Scientist: One glutamine on a target helix stands out, because the starting nanobody surrounds it with side chains from CDR1 and CDR2. The target is a DUF3015 domain-containing protein from Gammaproteobacteria.

Its sequence is: MRTWFFVLIIAVTCGLSLPTEARQKGGRVQLVESNFEYIIQTLATADLAAGRCQHAIGSGDNAEQLSEVTLATLINIRDSSLSENVRVTLFNGTLQRARDPQFQQTFQASYCEPNNMVDLTGKVLEINDAVNRETR

The starting nanobody is: QVQLQESGGGLVQAGGSLRLSCAGSGRTDSITLVAWFRQAPGKEREFVSSIFRRSGSTVYRDSVKGRFTIARDNAANAVYLQMNSLKPEDTAVYYCAALRRIAGLEYWGQGTQVTVSS

Structure prediction before any mutation:
Amino acid sequence: MRTWFFVLIIAVTCGLSLPTEARQKGGRVQLVESNFEYIIQTLATADLAAGRCQHAIGSGDNAEQLSEVTLATLINIRDSSLSENVRVTLFNGTLQRARDPQFQQTFQASYCEPNNMVDLTGKVLEINDAVNRETR
Amino acid sequence: QVQLQESGGGLVQAGGSLRLSCAGSGRTDSITLVAWFRQAPGKEREFVSSIFRRSGSTVYRDSVKGRFTIARDNAANAVYLQMNSLKPEDTAVYYCAALRRIAGLEYWGQGTQVTVSS
């Protein structure tokens, strides 16, 4: 009965709302509209966790790394050659989601567990890679 | 453009060791961190370990912590992943990538196969 990840609870927030192959062609995230909600949710969750977990015991280095990769990814999106619609949707959508009080209330202390922060870091880096692939 | 080359993979018995190398050619002055990922057949690619260029601070997935060590050799322009006490579940293709702050994540090489037999 247990949710398998703390971000995986509701069908809208589960992998069921995003096609696996659209997200994971050759094990890589793709920058297509069907993935935008996944990207926004991932980046906003990473931003929130990086801020909330920096003082958690055993998670300070993880939080610092997550903050750096999340910031780098947002800058990469903002400054990319992606279309203005894509850049605005992903960049502003992430900032709006991260600042939304209802979204912030979804924060759970389990986000600060080292493997969960490491998983977020990897997902953020995959998104950064996707931006580079689409803008080369 | 920078090319990353992974090397050091191979076949090893459980309990054995391998040392992976990620060597970059070209500019490394803007690299913020280097990360290792792995992908087993039929599974999603997963983060393994990373090292910050400036601070040398390291991050590890819990399943490899204490067994794997990531280290940087600035003189050789390379990052190493020392893998000890290898287990069959470590079997995967291992990839390295470098993150630059202003140009994003650079270069997932072709990967290097690590196979751990029981």
């Amino acid at each position: 009965m247990r949710t398998w990840f703390f971000v995986l609870i509701i069908a809208v927030t589960c992998g069921l709302s995003l096609p696996t192959e659209a997200r994971q062609k050759g094990g890589r995230v793709q920058l297509v509209e069907s993935n935008f909600e996944y990207i926004i949710q991932t980046l906003a969750t990473a931003d929130l966790a990086a801020g909330r977990c920096q003082h958690a015991i055993g998670s300070g280095d993880n939080a610092e790394q997550l903050s750096e990769v999340t910031l780098a990814t947002l800058i990469n999106i903002r400054d990319s050659s992606l279309s203005e619609n894509v850049r605005v949707t992903l960049f502003n959508g992430t900032l709006q989601r991260a600042r939304d009080p209802q979204f912030q209330q979804t924060f759970q202390a389990s986000y600060c567990e080292p493997n969960n922060m490491v998983d977020l870091t990897g997902k953020v880096l995959e998104i950064n890679d996707a931006v580079n692939r689409e803008t080369r | 453009q920078v090319q990353l080359q992974e090397s050091g993979g191979g076949l090893v018995q459980a309990g054995g060791s391998l040392r992976l190398s990620c060597a970059g050619s070209g500019r490394t002055d803007s690299i913020t961190l280097v990360a290792w990922f792995r992908q087993a057949p039929g599974k999603e690619r997963e983060f393994v370990s990373s090292i910050f260029r400036r601070s040398g601070s390291t991050v590890y997935r819990d399943s490899v912590k204490g067994r794997f060590t990531i280290a940087r050799d600035n003189a050789a322009n390379a990052v190493y992943l020392q893998m000890n006490s290898l287990k069959p579940e470590d079997t995967a293709v291992y990839y390295c990538a470098a993150l630059r702050r202003i140009a994003g994540l650079e270069y997932w090489g072709q990967g290097t196969q690590v196979t751990v037999s029981s």

Colleague: That is the target's Gln65, numbering each chain sequentially rather than by an antibody scheme. The binder's CDR3 also reaches that helix, while its framework lies against another, around the target's Leu125. None of these binders has been made or assayed, so all structures and outcomes are computed.

Scientist: Does S57G, in CDR2, impair binding?

Colleague: Yes, predicted binding is impaired, so Ser57 stays. It only grazes the target's Asp61, yet with glycine the complex has no reliable placement. So faint a contact explains little, though glycine may loosen the loop.

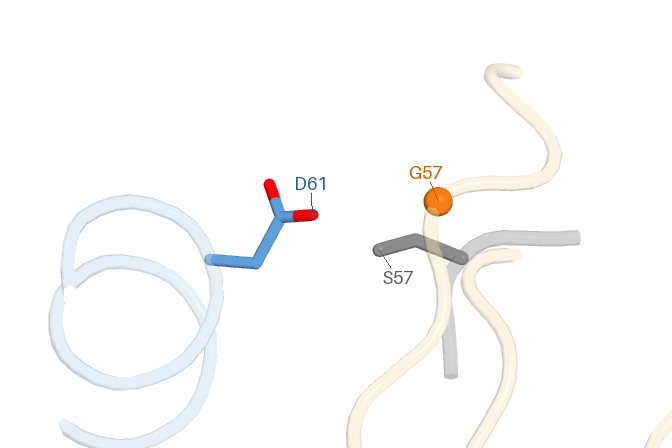
S57G beside the target's Asp61, with the old side chain gray, the new one orange and target residues blue. The close-ups each come from a single predicted structure, whose polar contacts are dashed; the text goes by what most predictions agree on, which may be fewer bonds.

Scientist: Can L105A, in CDR3, be regarded as beneficial?

Colleague: Yes, it is predicted to help, and this variant becomes the incumbent. Leu105 brushes the target's Asn128 and Asn132, and alanine brushes only Asn132. Elsewhere, the binder's Thr32 gains a hydrogen bond to Glu68, the Ser57 backbone bonds to Gln65, and Phe37 meets Glu126. Removing a greasy side chain from polar surroundings may let the binder settle better.

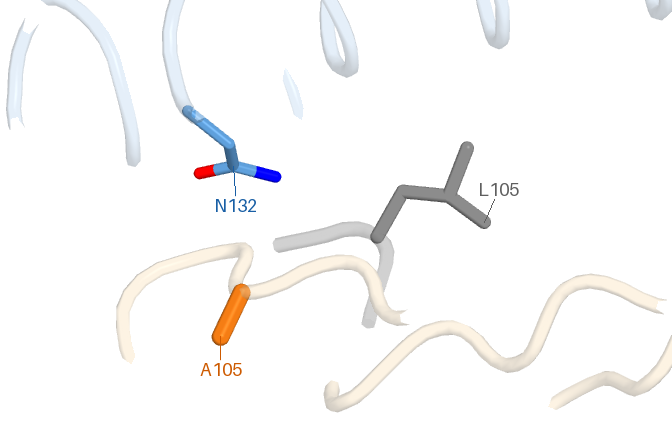
L105A near the target's Asn132, with the old binder laid onto the new pose.

Scientist: Does S50Y+A103Q+G104Q, spanning CDR2 and CDR3, do anything to binding?

Colleague: Yes, it greatly weakens predicted binding. In the incumbent, Ser50 hydrogen-bonds to the target's Gln65, Ala103 skims Asn76, and the Gly104 backbone bonds to Asn128. The variant finds no dependable pose. Every replacement is larger, so crowding is plausible, but I can't single one out.

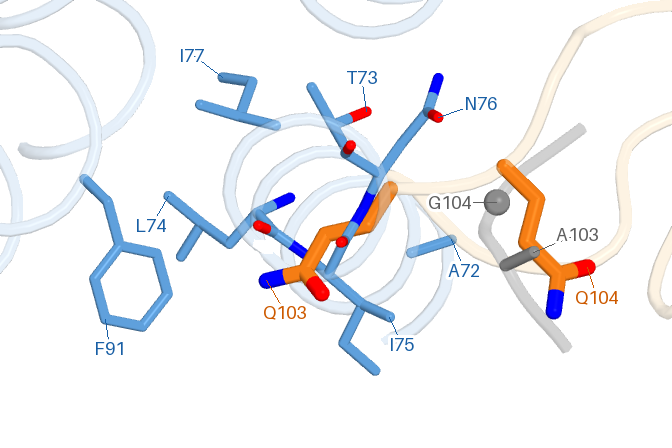
A103Q+G104Q with target residues including Ala72, Ile75 and Asn76, the variant laid onto the earlier design's pose.

Scientist: In the same loops, does S50T+V59T+G104N impair binding?

Colleague: No, predicted binding is about the same, and the incumbent stays. The pose differs, however. Thr50 lacks serine's bond to Gln65, Thr59 loses valine's contacts with the target's Asp61, Asn62, Gln65 and Val118, and the backbone at 104 bonds to the target's Arg99 instead of Asn128. That says little about tolerance in the original pose.

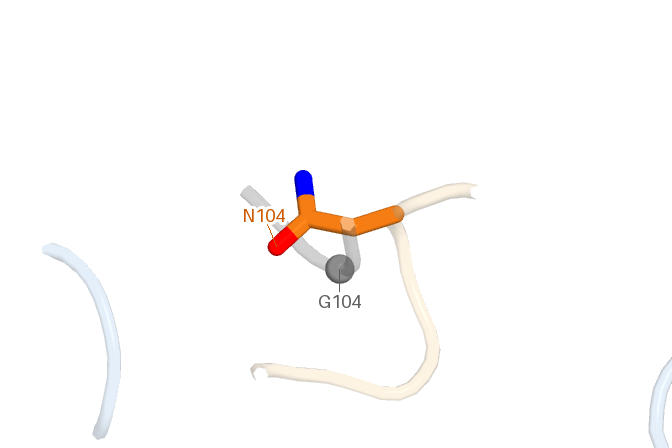
G104N, with the old binder laid onto the new pose and no target residue close enough to draw.

Scientist: Is T32V+L99F, in CDR1 and CDR3, beneficial?

Colleague: No, it is predicted to be highly detrimental. Thr32 hydrogen-bonds to the target's Glu68 and Leu99 rests against Val69 and Ala72, whereas the variant has no trustworthy placement. Valine lacks the hydroxyl for that bond, and phenylalanine may be too bulky for the patch. Either could be responsible.

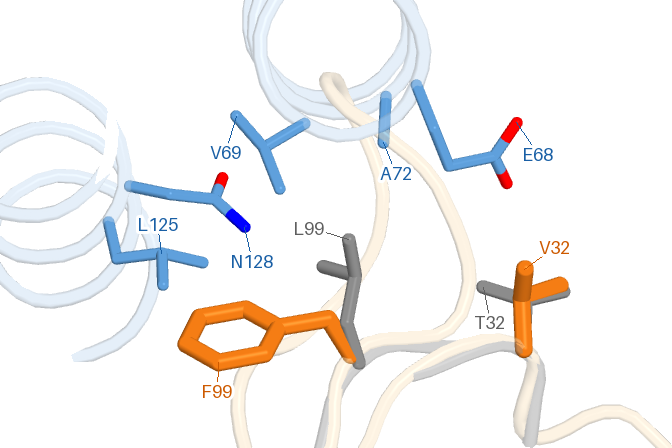
T32V+L99F with the target's Glu68, Val69, Ala72, Leu125 and Asn128, the variant laid onto the earlier design's pose.

Scientist: Does D29S+L99A+A105L, again in CDR1 and CDR3, change anything?

Colleague: Yes, modelled binding is much weaker, with no settled pose. Asp29 has no lasting target contact to lose. Alanine at 99 probably leaves the target's Val69 and Ala72 poorly covered, and Leu105 undoes the earlier gain near Asn132, but their shares are unclear.

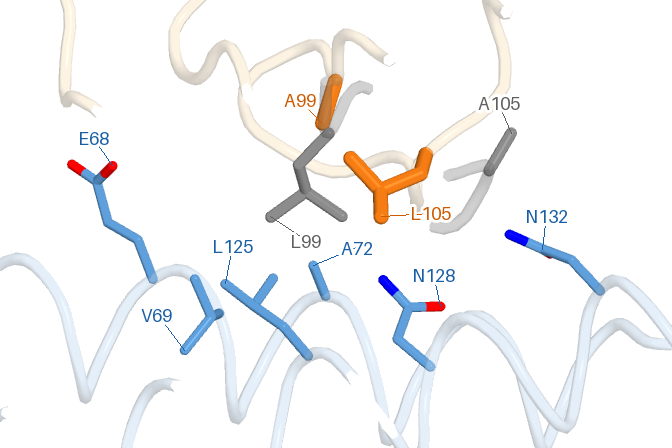
L99A+A105L with target residues including Val69, Ala72 and Asn132.

Scientist: Does L99Y alone impair binding?

Colleague: Yes, predicted binding falls. The binder adopts another pose, in which Tyr99 makes no steady contact in place of leucine's with Val69 and Ala72. I infer that this small hydrophobic patch suits leucine's shape better than a large ring bearing a hydroxyl.

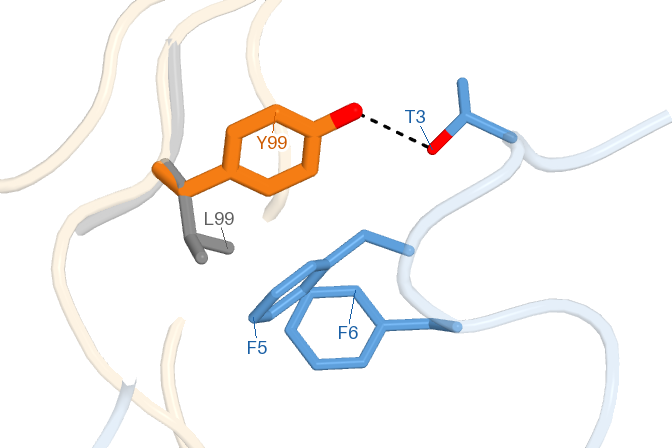
L99Y with the target's Thr3, Phe5 and Phe6, the old binder laid onto the new pose.

Scientist: Can L99I+A103S, both in CDR3, be regarded as beneficial?

Colleague: No, the predicted loss is large. Leu99's fit against Val69 and Ala72 and Ala103's light touch on Asn76 give way to an uncertain pose. Isoleucine is as hydrophobic as leucine but branches nearer the backbone, so shape may matter, though this variant doesn't exclude the serine.

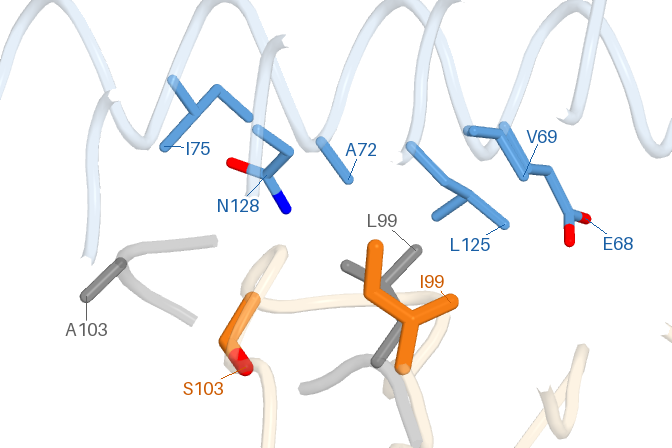
L99I+A103S with target residues including Val69, Ala72 and Ile75.

Scientist: Does T32H+F52L+S57H, across CDR1 and CDR2, affect binding at all?

Colleague: Yes, predicted binding drops sharply, and the pose changes. His32 trades threonine's bond to Glu68 for contact with the target's Glu64 and Ser67. Phe52 covers Glu64, Gln65 and Glu68, while Leu52 lies against Glu68 and Ala72. His57 loses serine's bonds to Asp61 and Gln65 and merely brushes Asn76. The histidines may not fit where small hydroxyl side chains do, but no mutation is isolated.

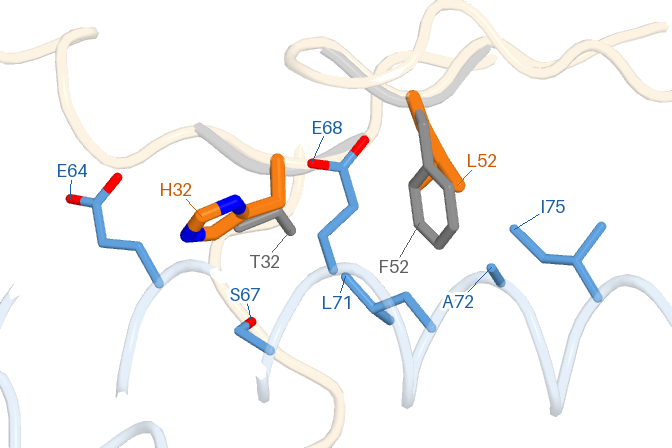
T32H+F52L with target residues including Glu64, Ser67, Glu68 and Ala72, the old binder laid onto the new pose.

Scientist: Does F52L+E106L, in CDR2 and CDR3, impair binding?

Colleague: No, it greatly improves predicted binding and becomes the incumbent. Leu52 keeps phenylalanine's contacts with Glu64, Gln65 and Glu68. Glu106 touches the target's Leu125 and bonds to Asn128, but sits near Asp129, another negative charge. Leu106 lies against Leu125 and Asn128, with its backbone bonding to Asn128 and Asn132. The binder's Phe47 also gains contact with Leu125, while Leu33 and Phe37 each lose some contact. Relieving repulsion is a plausible cause, although Leu52 may contribute.

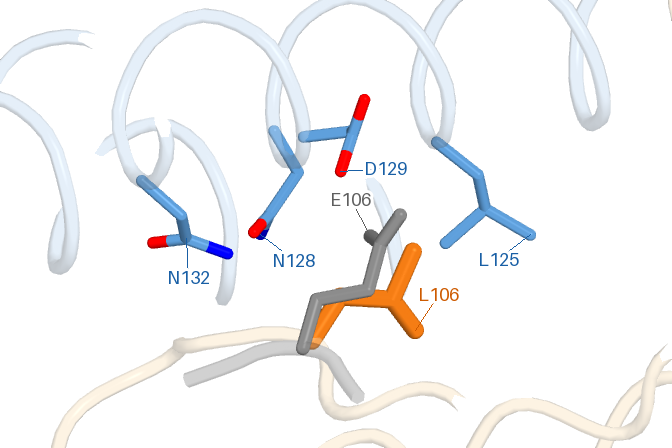
E106L with the target's Leu125, Asn128, Asp129 and Asn132.

Scientist: Is I51Y+L99P, in the same loops, beneficial?

Colleague: No, it is expected to be very detrimental. Tyr51 only skims Gln65, as isoleucine does. Pro99 loses hold of Val69 and Ala72, and Thr32 fits less closely against Glu68. New links from the binder's Arg54 to Glu68 and Ser57 to Glu64 don't compensate. I suspect the proline, which also constrains the backbone, but Tyr51 could disturb its own loop.

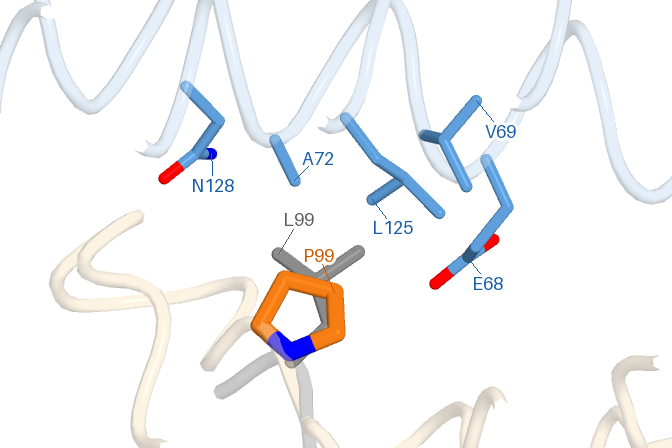
L99P with the target's Glu68, Val69, Ala72, Leu125 and Asn128.

Scientist: Does L33F+A35G+S57Y, in CDR1 and CDR2, do anything?

Colleague: Yes, it weakens predicted binding a great deal. Phe33 presses against the target's Gln65, Val69 and Leu125, where leucine only grazes the first two, and Gly35 loses alanine's faint touch on Leu125. Tyr57 lies against Asp61 and Glu64 but forfeits serine's bonds to Asp61 and Gln65. The binder's Phe47 leaves Gly122 and Leu125, and Ser50 loses its backbone bond to Gln65. The added rings may prop the surfaces apart.

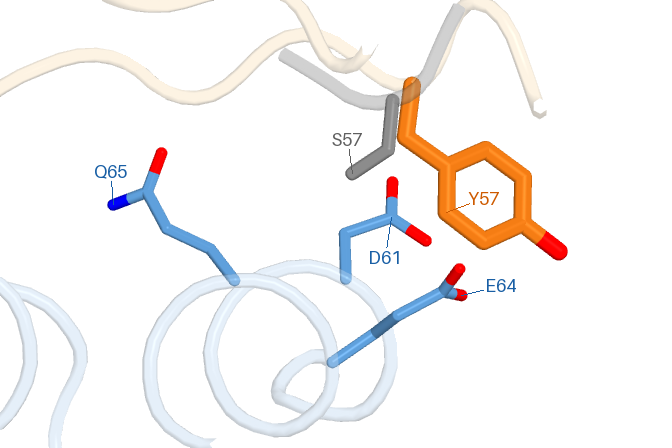
S57Y with the target's Asp61, Glu64 and Gln65.

Scientist: Does T32S, in CDR1, impair binding?

Colleague: No, predicted binding is left intact, and the incumbent is unchanged. Serine keeps the hydrogen bond to the target's Glu68 while giving up threonine's packing there. The hydroxyl seems to matter more than the methyl group.

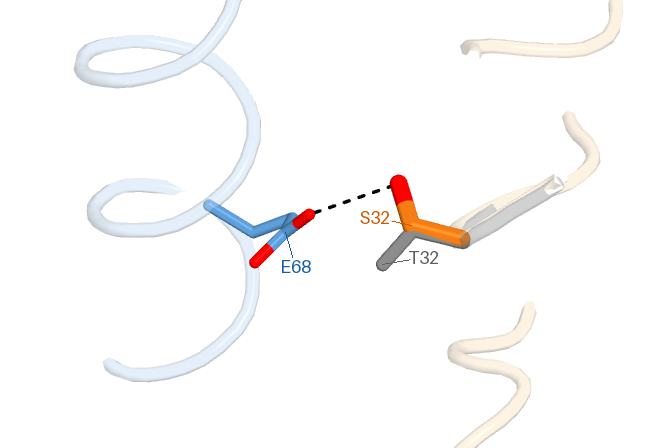
T32S beside the target's Glu68.

Scientist: Can S50H, in CDR2, be regarded as beneficial?

Colleague: No, it is strongly detrimental in the prediction. Ser50 bonds to the target's Gln65 through both side chain and backbone, and with histidine no convincing pose emerges. There is probably no room for a ring, which would also fit the earlier variant with tyrosine here.

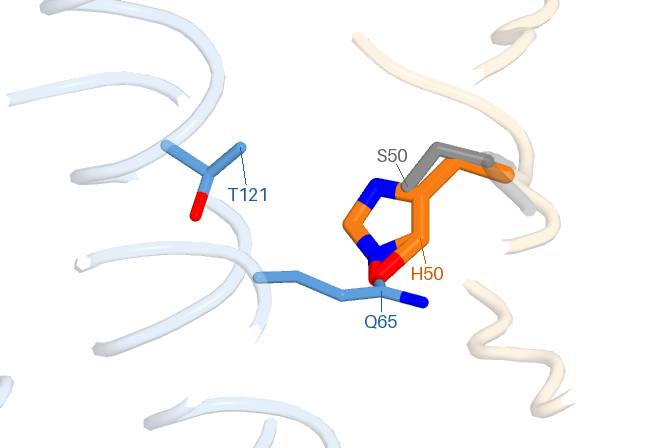
S50H with the target's Gln65 and Thr121.

Scientist: Does A103S on its own do anything?

Colleague: Not really, it is predicted to be neutral, so the incumbent stands. Alanine and serine both just brush the target's Ile75 and Asn76. That points toward isoleucine as the trouble in L99I+A103S, although the background was different.

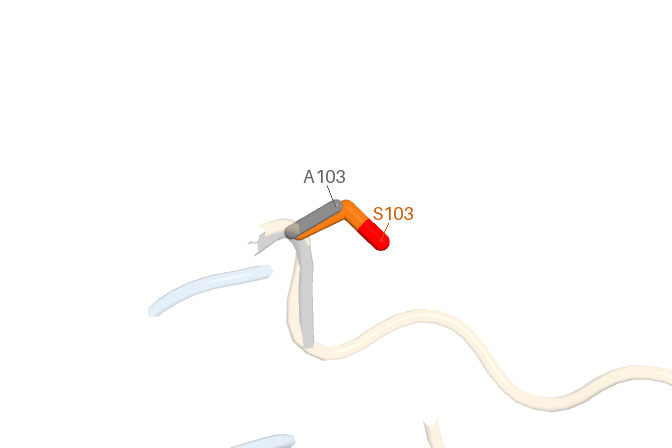
A103S, with no target residue close enough to draw.

Scientist: Does T32S+A103S+A105R impair binding?

Colleague: No, it improves predicted binding, and all three mutations enter the incumbent. Ser32 and Ser103 keep the old contacts. Where Ala105 only skims the surface, Arg105 lies along the target's Asn132 and hydrogen-bonds to it and Thr135. The binder's Arg101 also gains a salt bridge with Glu68. Each serine is neutral alone, so arginine is the likely source. Unlike leucine, it offers these polar neighbours hydrogen bonds.

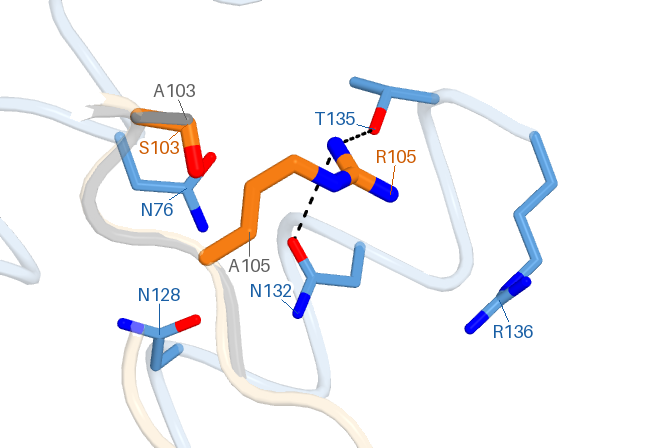
A103S+A105R with target residues including Asn76, Asn132 and Thr135.

Scientist: Is R101P, in CDR3, beneficial?

Colleague: No, it is predicted to be inconsequential and isn't carried forward. Arginine's salt bridge and packing with Glu68 give way to light contact with Glu68 and Ile75, and Ser32 sits less snugly against Glu68. The contacts don't explain the tie, though exposed salt bridges often contribute little.

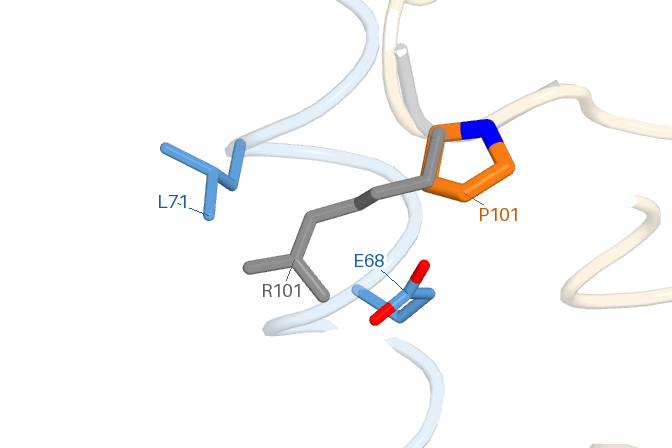
R101P with the target's Glu68 and Leu71.

Scientist: Does S103A+L106E, also in CDR3, do anything to binding?

Colleague: Yes, it weakens predicted binding. Ala103 brushes Ile75 and Asn76 just as serine does. Glu106 still touches Leu125 and Asn128 and bonds to the backbone of Asp129, but its own backbone bond to Asn128 is gone. Arg105 loses its bond to Asn132, and Ser32 its packing with Glu68. Since that swap at 103 is neutral in the other direction, the likelier cause is returning a negative charge beside Asp129.

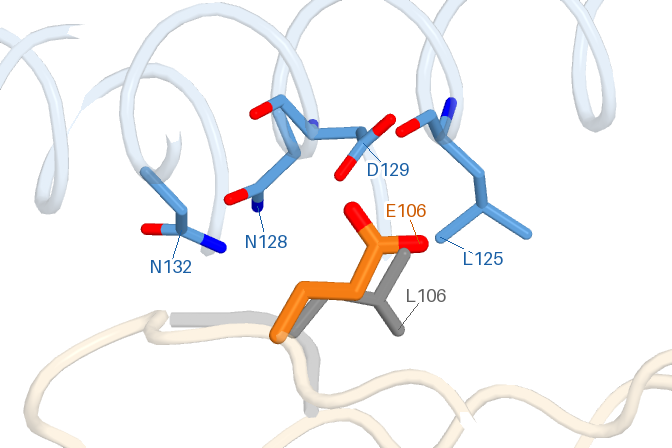
L106E with the target's Leu125, Asn128, Asp129 and Asn132.

Scientist: Which design is best overall?

Colleague: The one carrying T32S+F52L+A103S+L105R+E106L relative to the start. It is predicted to bind far better, with a confidently modelled interface.

Its sequence is: QVQLQESGGGLVQAGGSLRLSCAGSGRTDSISLVAWFRQAPGKEREFVSSILRRSGSTVYRDSVKGRFTIARDNAANAVYLQMNSLKPEDTAVYYCAALRRISGRLYWGQGTQVTVSS

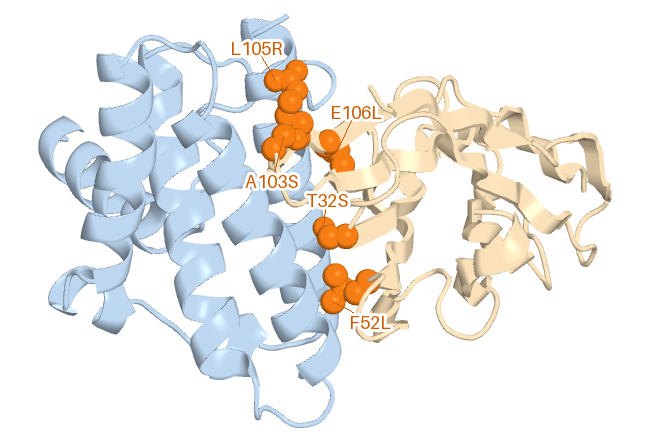
The whole final complex, with the target pale blue, the binder pale orange and side chains that differ from the start as orange spheres.

Scientist: So what does this target want from a binder?

Colleague: Along the helix bearing Gln65, the predictions favor small hydroxyl side chains: Ser50 for Gln65, Ser57 for Asp61, and serine or threonine at 32 for Glu68. They favor leucine at 99, against Val69 and Ala72, and accept leucine at 52.

On the other helix, they favor uncharged, hydrophobic Leu106 beside Leu125, and Arg105 reaching Asn132 and Thr135. The modelled framework supports this with Phe37 and Phe47 against Leu125, Trp108 against Asp129, and Arg45 and Arg61 pairing with the target's Glu126, Asp129 and Asp119, though no variant probes those positions. Position 101 accepts proline, and 103 takes alanine or serine.

The predictions argue against rings at 50, glycine at 57, leucine at 105, an acid at 106 and replacing Leu99. Rings at 32 and 57 also look risky, although they appear only alongside other mutations.